Side-chain replacements in a minibinder against a Fundidesulfovibrio protein

The target is a carboxymuconolactone decarboxylase-like domain-containing protein from Fundidesulfovibrio.

Target sequence: MAEDRIEAGRAVLASLDPGNEAMLRQAFDQTAPGMTEMILGFFGDVYARPGLPLRERMLVTLAALAALGHAQPQIAAHVKNALNVGLTREEIAEVFMQVSGYAGFPAALNALATARAVFEQDS

Starting binder sequence: SNISPEQKAFLEERARNLVAQAFEKGEAIDSKAITSALWLIAIYFGLTDEEAEYLKQAYKKFYREQKAAQ

This is the structural model for those sequences.
């Protein structure tokens, strides 16, 4: 049960980008042991559910992160993941534009600036 | 170079840890997973282009050193 959710999350993260787990371990394993496993479990518990396709889950993820107004590293990583699952740059921008009406322009503009930086590096 | 000694040490520590992960999983020096991880690390830590290149070259150097020590 616990290993099943971790392995399901590992598979989801790898399908988004094969470098995701290594990045998480570099960022957190020393500072917060077990945090990578908590994140893997979350992806297994939620993203592996059949109720929303992965593409739609990425739209939700981007919107939620943008609405926080301060999650730029997570926004950057998930913009890359969204591109990998087939969202276009235009679709990603539309998500952040829509957030402005619910979370305010500063949060939306911060997310758009983060996305622009990822688009430039991805090119 | 615009990279401080402290930042170089940080990047080298990241590179050594990535080499260890690569060897643990049997990854080639330039596997898709490793190439993607280097890109994601650069984004996540907000590395400049110079810092990202430094990280990549340190990774390759340390990987080759560890491979040769086998």
């Amino acid at each position: 049960m616990a290993e099943d959710r971790i392995e399901a999350g590992r598979a989801v993260l790898a399908s988004l980008d094969p470098g995701n787990e290594a990045m998480l371990r570099q960022a957190f394993d020393q500072t917060a042991p077990g945090m990578t496993e908590m994140i893997l479990g979350f992806f297994g518990d939620v993203y592996a559910r059949p109720g929303l396709p992965l593409r739609e889950r990425m739209l939700v993820t981007l919107a939620a992160l943008a609405a926080l107004g301060h999650a730029q590293p997570q926004i950057a990583a998930h913009v890359k993941n969204a591109l990998n699952v087939g969202l276009t740059r235009e679709e990603i921008a539309e998500v952040f534009m829509q957030v402005s009406g619910y979370a305010g322009f500063p949060a939306a503009l911060n997310a758009l600036a983060t996305a622009r930086a990822v688009f430039e590096q991805d090119s | 170079s615009n990279i401080s000694p402290e930042q170089k040490a940080f990047l080298e520590e990241r590179a050594r840890n990535l080499v260890a992960q690569a060897f643990e999983k049997g990854e080639a020096i330039d596997s898709k997973a490793i190439t993607s991880a280097l890109w994601l690390i650069a984004i996540y830590f907000g590395l400049t282009d110079e810092e990202a290149e430094y990280l990549k070259q340190a990774y390759k150097k340390f990987y080759r050193e560890q491979k040769a020590a086998q």

All structures and outcomes described here are computed, and none comes from an experiment.

1. The first candidate combines R14→K and L40→S, and its predicted affinity is lower than that of the starting design, the initial baseline. In that design, binder R14 hydrogen-bonds to target Q26, and L40, on the second helix, rests against target G19, N20 and M23. The candidate cannot be placed reliably on the target. Serine may be too small and polar to substitute for leucine, but the two replacements cannot be judged separately.

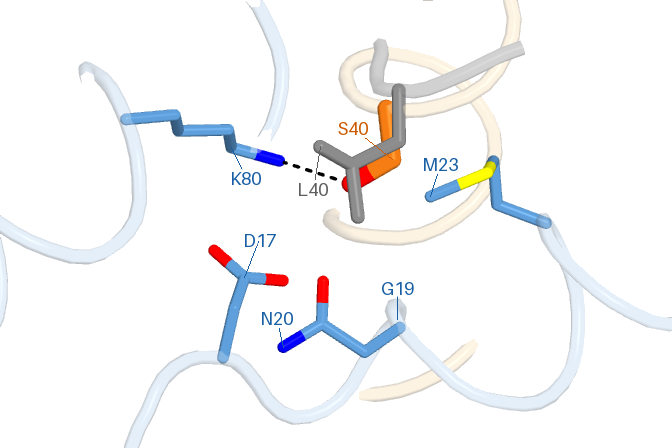
The L40→S replacement, with the old side chain in gray, the new one in orange, and target D17, G19, N20, M23 and K80 in blue. Each close-up shows one of several predicted models, with close polar atoms joined by dashes; the text counts only contacts that most of the models share.

2. With S36→L, predicted affinity falls sharply. The serine, in the binder's second helix, forms a hydrogen bond to D17 in a target loop. Leucine cannot make that bond and would bring a bulkier, nonpolar group near the carboxylate. This explanation is tentative, since the candidate's binding geometry is uncertain.

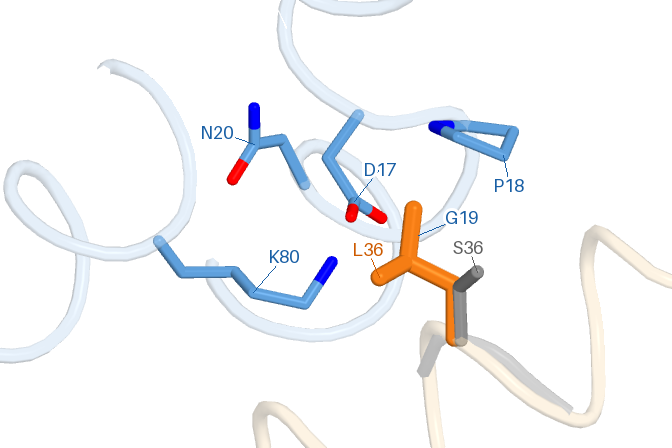
S36→L overlaid on the earlier design's pose, near target D17, P18, G19, N20 and K80.

3. Together, A33→S and W39→F give a much higher predicted affinity. Binder A33 simply lay against target P18, whereas serine hydrogen-bonds to its backbone. F39 keeps the tryptophan's contacts with target K80 and Q121 and exchanges V118 for D122. Elsewhere, binder N17 engages target Q26 and binder A37 meets target G19, while the S36 bond to target D17 and the I41 contact with target M23 disappear. The smaller ring may let the helices settle differently, though neither replacement is tested alone. Both are carried forward in the new baseline.

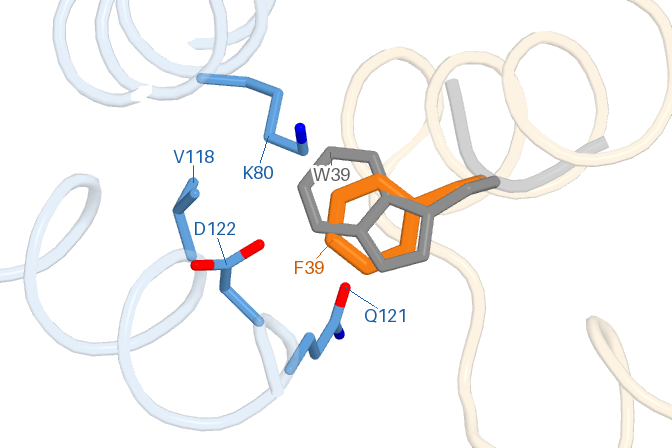
W39→F beside target K80, V118, Q121 and D122.

4. The replacement N17→T, in the binder's first helix, lowers predicted affinity. Asparagine both touches target Q26 and hydrogen-bonds to its backbone. Threonine keeps the contact without the bond, probably because its hydroxyl does not reach as far as the amide. Binder R14 also loses its close fit against Q26.

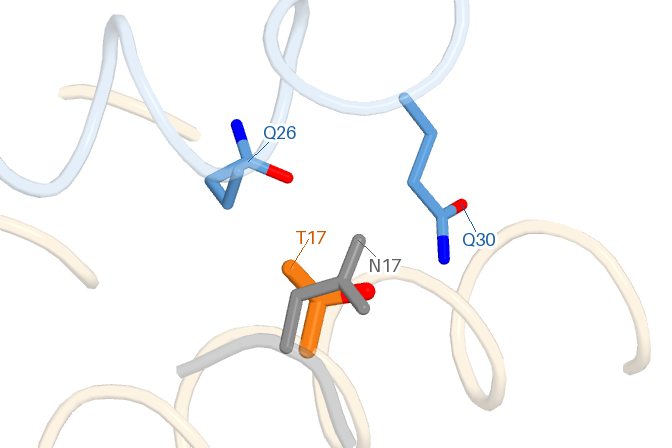
N17→T with target Q26 and Q30.

5. Predicted affinity is much lower for I43→W. The isoleucine, on the second helix, sits among target A76, K80, V118 and Q121. Tryptophan gives up K80, reaches A117 and hydrogen-bonds to Q121. Some of the starting design's contacts return, but binder N17 leaves target Q26 and binder A37 leaves target G19. The large ring appears to shift the binder, at a cost its new hydrogen bond does not repay.

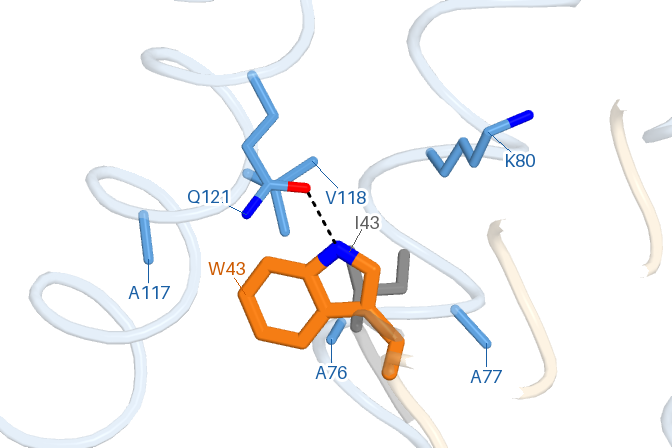
I43→W among target A76, A77, K80, A117, V118 and Q121.

6. The candidate carrying I41→T has a higher predicted affinity. Isoleucine at this second-helix position only leans on target Q26, while threonine offers it a hydrogen bond. Binder L18 now meets target A22 and Q26, and binder A37 also reaches A22. A smaller, polar side chain plausibly suits the glutamine and lets the neighboring surfaces close together. T41 joins S33 and F39 in the baseline.

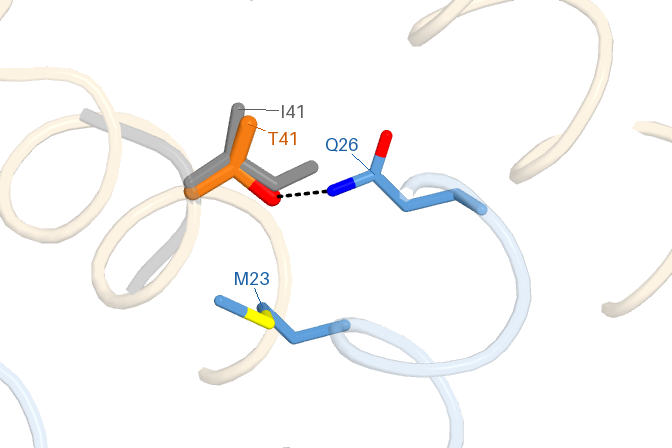
I41→T next to target M23 and Q26.

7. A large drop in predicted affinity follows L40→E. In the baseline, the leucine is surrounded by target D17, G19, N20, M23 and K80. Glutamate gains a hydrogen bond to the N20 backbone but loses G19 and K80, and its negative charge lies close to that of D17. Repulsion and the cost of partly burying a charge are likely contributors.

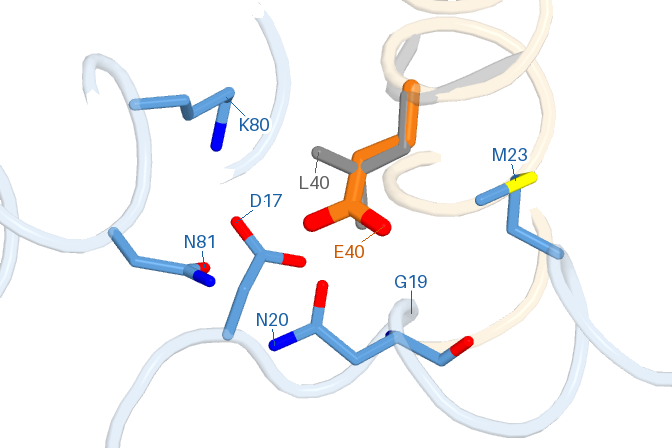
L40→E amid target D17, G19, N20, M23, K80 and N81.

8. L18→D also leaves predicted affinity far below the baseline. This leucine in the binder's first helix covers target A22 and Q26. The prediction gives no dependable arrangement for the aspartate candidate. A charged group is presumably a poor partner for the alanine methyl group and the nonpolar part of the glutamine.

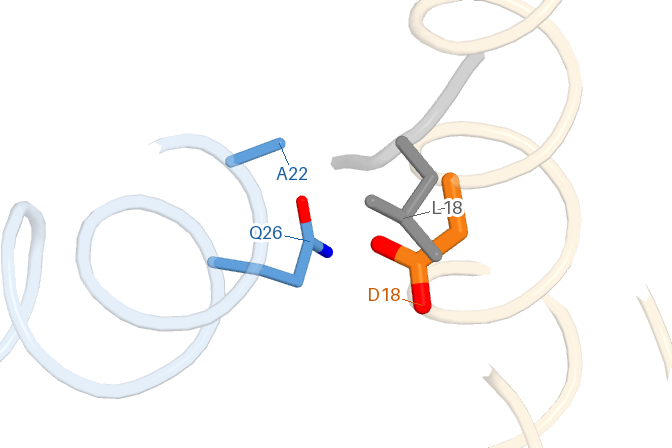
L18→D opposite target A22 and Q26.

9. When Q21→M is paired with L40→R, predicted affinity is much lower. On the binder's first helix, methionine keeps the glutamine's contacts with target A22 and R25 and adds Q26, but forfeits a hydrogen bond to the A22 backbone. R40 forms a salt bridge with target D17 and hydrogen bonds to N20, N81 and the A77 backbone. Binder S33 and S36 bond to the target loop, yet L40's contact with target K80 is gone, and binder L18, F39 and I43 lose target A22, D122 and V118, respectively. The added polar bonds may not offset the looser fit, although the loss cannot be assigned to either replacement.

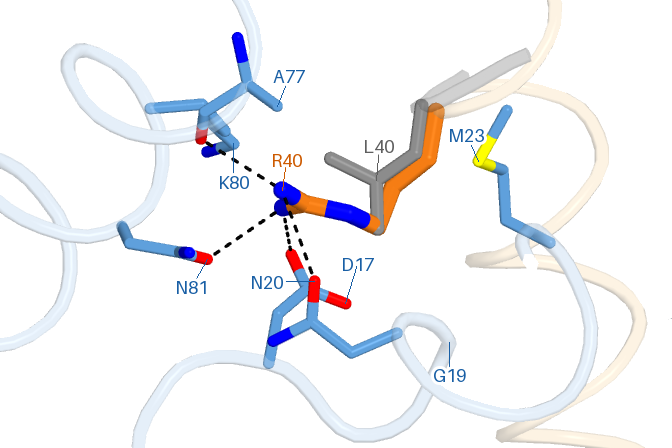
L40→R with target D17, G19, N20, M23, A77, K80 and N81.

10. Combining L18→E with I43→L reduces predicted affinity greatly. The position of this candidate on the target is unresolved. Glutamate puts a negative charge where binder L18 met target A22 and Q26, as aspartate did in candidate 8, and that could be enough to explain the result. Whether leucine can stand in for I43 against target A76, K80, V118 and Q121 remains open.

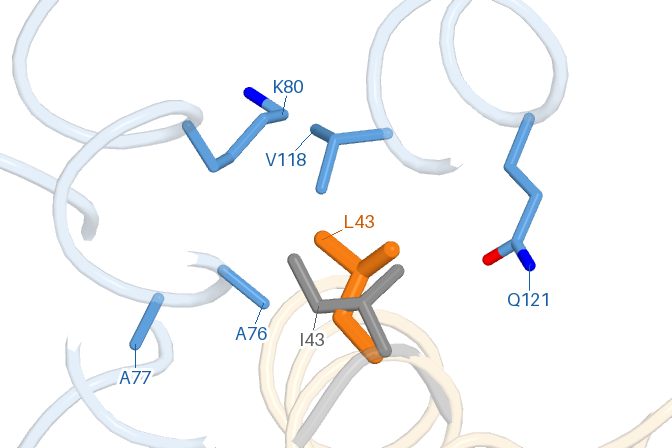
I43→L superimposed on the earlier design's pose, among target A76, A77, K80, V118 and Q121.

11. For A37→F, predicted affinity is far lower. The alanine, on the binder's second helix, faces target G19 and A22, where small side chains allow the two backbones to approach closely. A phenyl ring probably has no room there, though the candidate yields no trustworthy complex in which to check this.

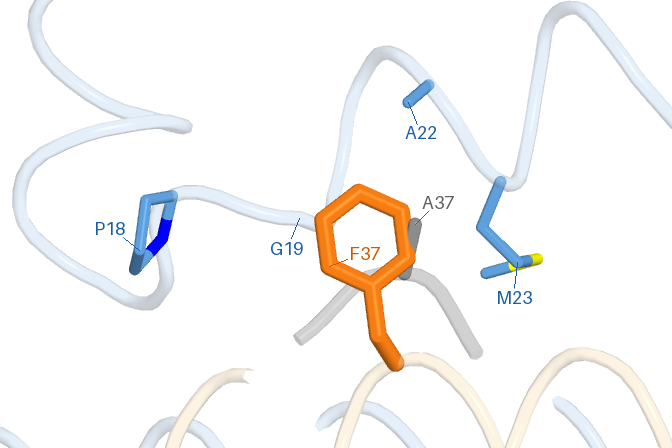
A37→F facing target P18, G19, A22 and M23.

12. Y44→W brings a lower predicted affinity. Near the end of the second helix, the tyrosine lies against target M23, F28 and P73 and hydrogen-bonds to Q74. Tryptophan retains these neighbors and adds A77, but makes no bond to Q74. Although binder S36 regains its bond to target D17, binder F39 loses target D122 and I43 loses target K80 and V118. The site seems to accept a larger ring only with some disturbance nearby.

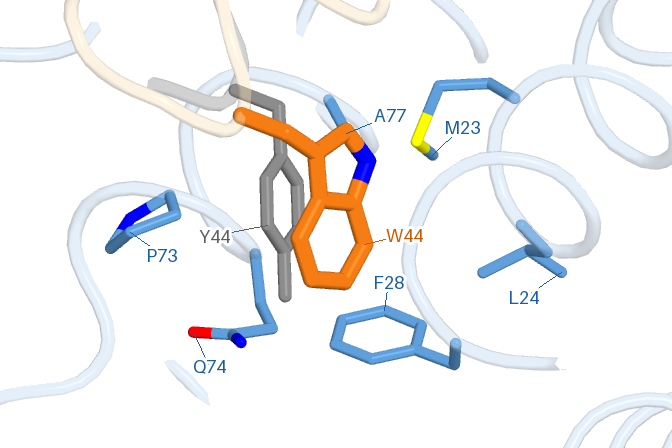
Y44→W against target M23, L24, F28, P73, Q74 and A77.

13. The pair L40→V and L47→Y has a much lower predicted affinity. Binder L47, in a loop, only grazes target Q121, whereas L40 is central to the interface. No reliable binding mode emerges. Valine is shorter and less favorable in a helix, so it may leave the space by target N20 and M23 underfilled, but the tyrosine could also contribute.

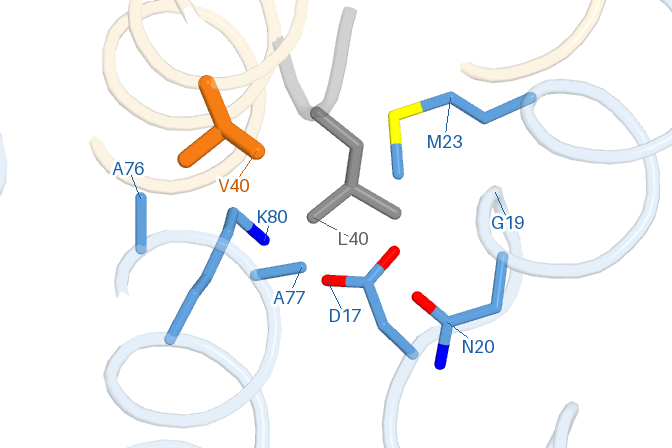
L40→V near target D17, G19, N20, M23, A76, A77 and K80.

14. Predicted affinity declines steeply with Y44→K. How this candidate would sit on the target is unclear. Lysine removes the ring that met target M23, F28 and P73, along with the hydroxyl available to Q74, and brings a charge to a largely nonpolar patch. The milder loss with tryptophan suggests that aromatic character matters here.

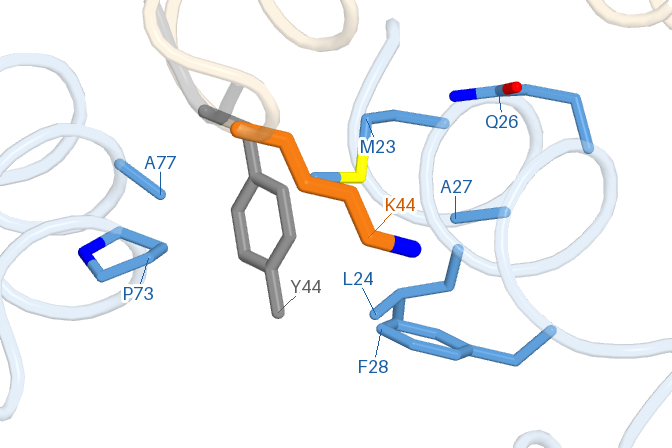
Y44→K laid over the earlier design's pose, with target M23, L24, Q26, A27, F28, P73 and A77.

15. The candidate with F39→E and L40→G falls far short of the baseline in predicted affinity. Binder F39 lay along target K80, Q121 and D122, but glutamate only brushes K80, despite their opposite charges. G40 keeps just faint contact with target M23 and K80. Removing adjacent hydrophobic side chains probably hollows out the interface, and glycine may also loosen the helix; their separate shares are unknown.

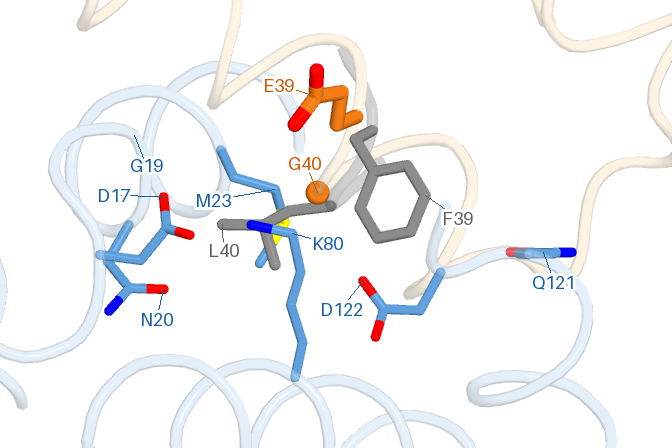
F39→E and L40→G with target D17, G19, N20, M23, K80, Q121 and D122.

16. After R14→A, predicted affinity is essentially unchanged, and the baseline keeps its arginine. Binder R14 lies against target Q26 and hydrogen-bonds to its backbone, while alanine scarcely reaches it. The bond from binder S33 to the target P18 backbone reappears and may compensate. The arginine thus seems dispensable here, which hints that L40→S was the costlier replacement in candidate 1, although that candidate had a different baseline.

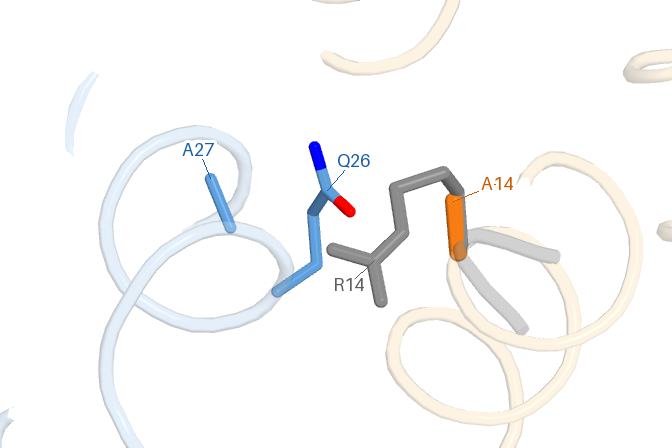
R14→A beside target Q26 and A27.

17. Adding a hydroxyl through F39→Y makes predicted affinity lower. Like the phenylalanine, tyrosine rests on target K80 and Q121, and it exchanges the nonpolar contact with D122 for hydrogen bonds to the backbone of Q121 and D122. The contacts do not readily explain the loss, though removing water from the hydroxyl may cost more than these bonds return.

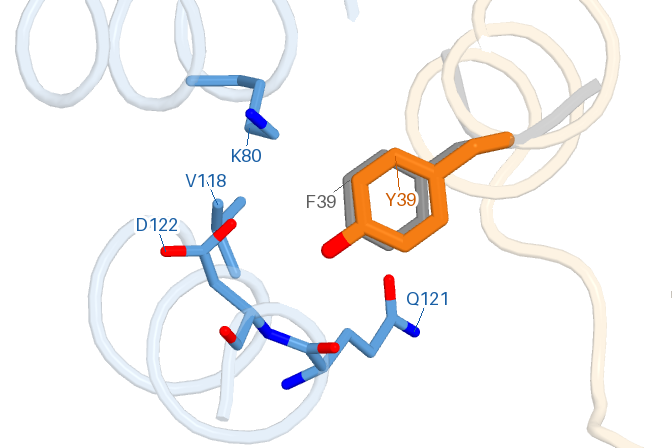
F39→Y alongside target K80, V118, Q121 and D122.

The best design overall is candidate 6, which carries A33→S, W39→F and I41→T. Its predicted affinity is much higher than that of the starting design, and its interface is modelled with confidence.

Final binder sequence: SNISPEQKAFLEERARNLVAQAFEKGEAIDSKSITSALFLTAIYFGLTDEEAEYLKQAYKKFYREQKAAQ

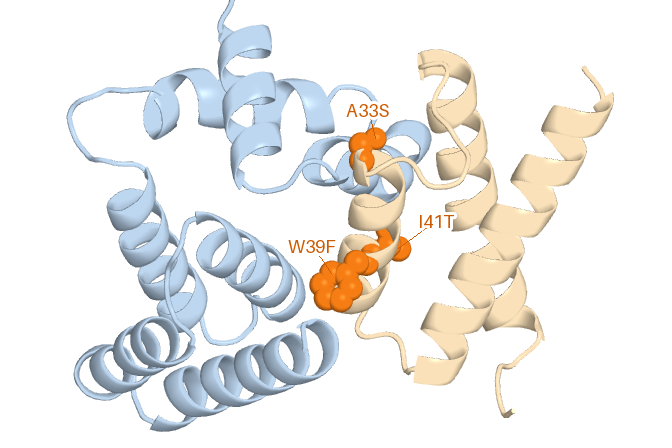
The final complex, with the target in pale blue, the binder in pale orange and the side chains that differ from the start as orange spheres.

The predictions favor an interface carried by well-fitted hydrophobic and aromatic side chains on the binder's second helix. Leucine is preferred at 40, against target G19, N20 and M23; every candidate that replaces it fares worse, though only glutamate is tested alone. Isoleucine suits 43, among target A76, K80, V118 and Q121. Tyrosine at 44 supplies both a ring for target M23, F28 and P73 and a hydrogen bond to Q74. At 39, phenylalanine is favored over tyrosine, while its advantage over tryptophan is seen only together with S33, whose bond to target P18 is absent from the final model.

Around target A22 and Q26, the predictions favor a small residue at binder 37, a nonpolar one at 18, and hydrogen bonds to Q26 from binder N17 and T41. Binder R14 appears to matter little. They argue against added bulk at 36, 37, 43 and 44, negative charge at 18 or 40, and lysine at 44. Extra hydrogen bonds or a salt bridge do not by themselves signal higher predicted affinity, particularly when they come at the expense of close contacts nearby.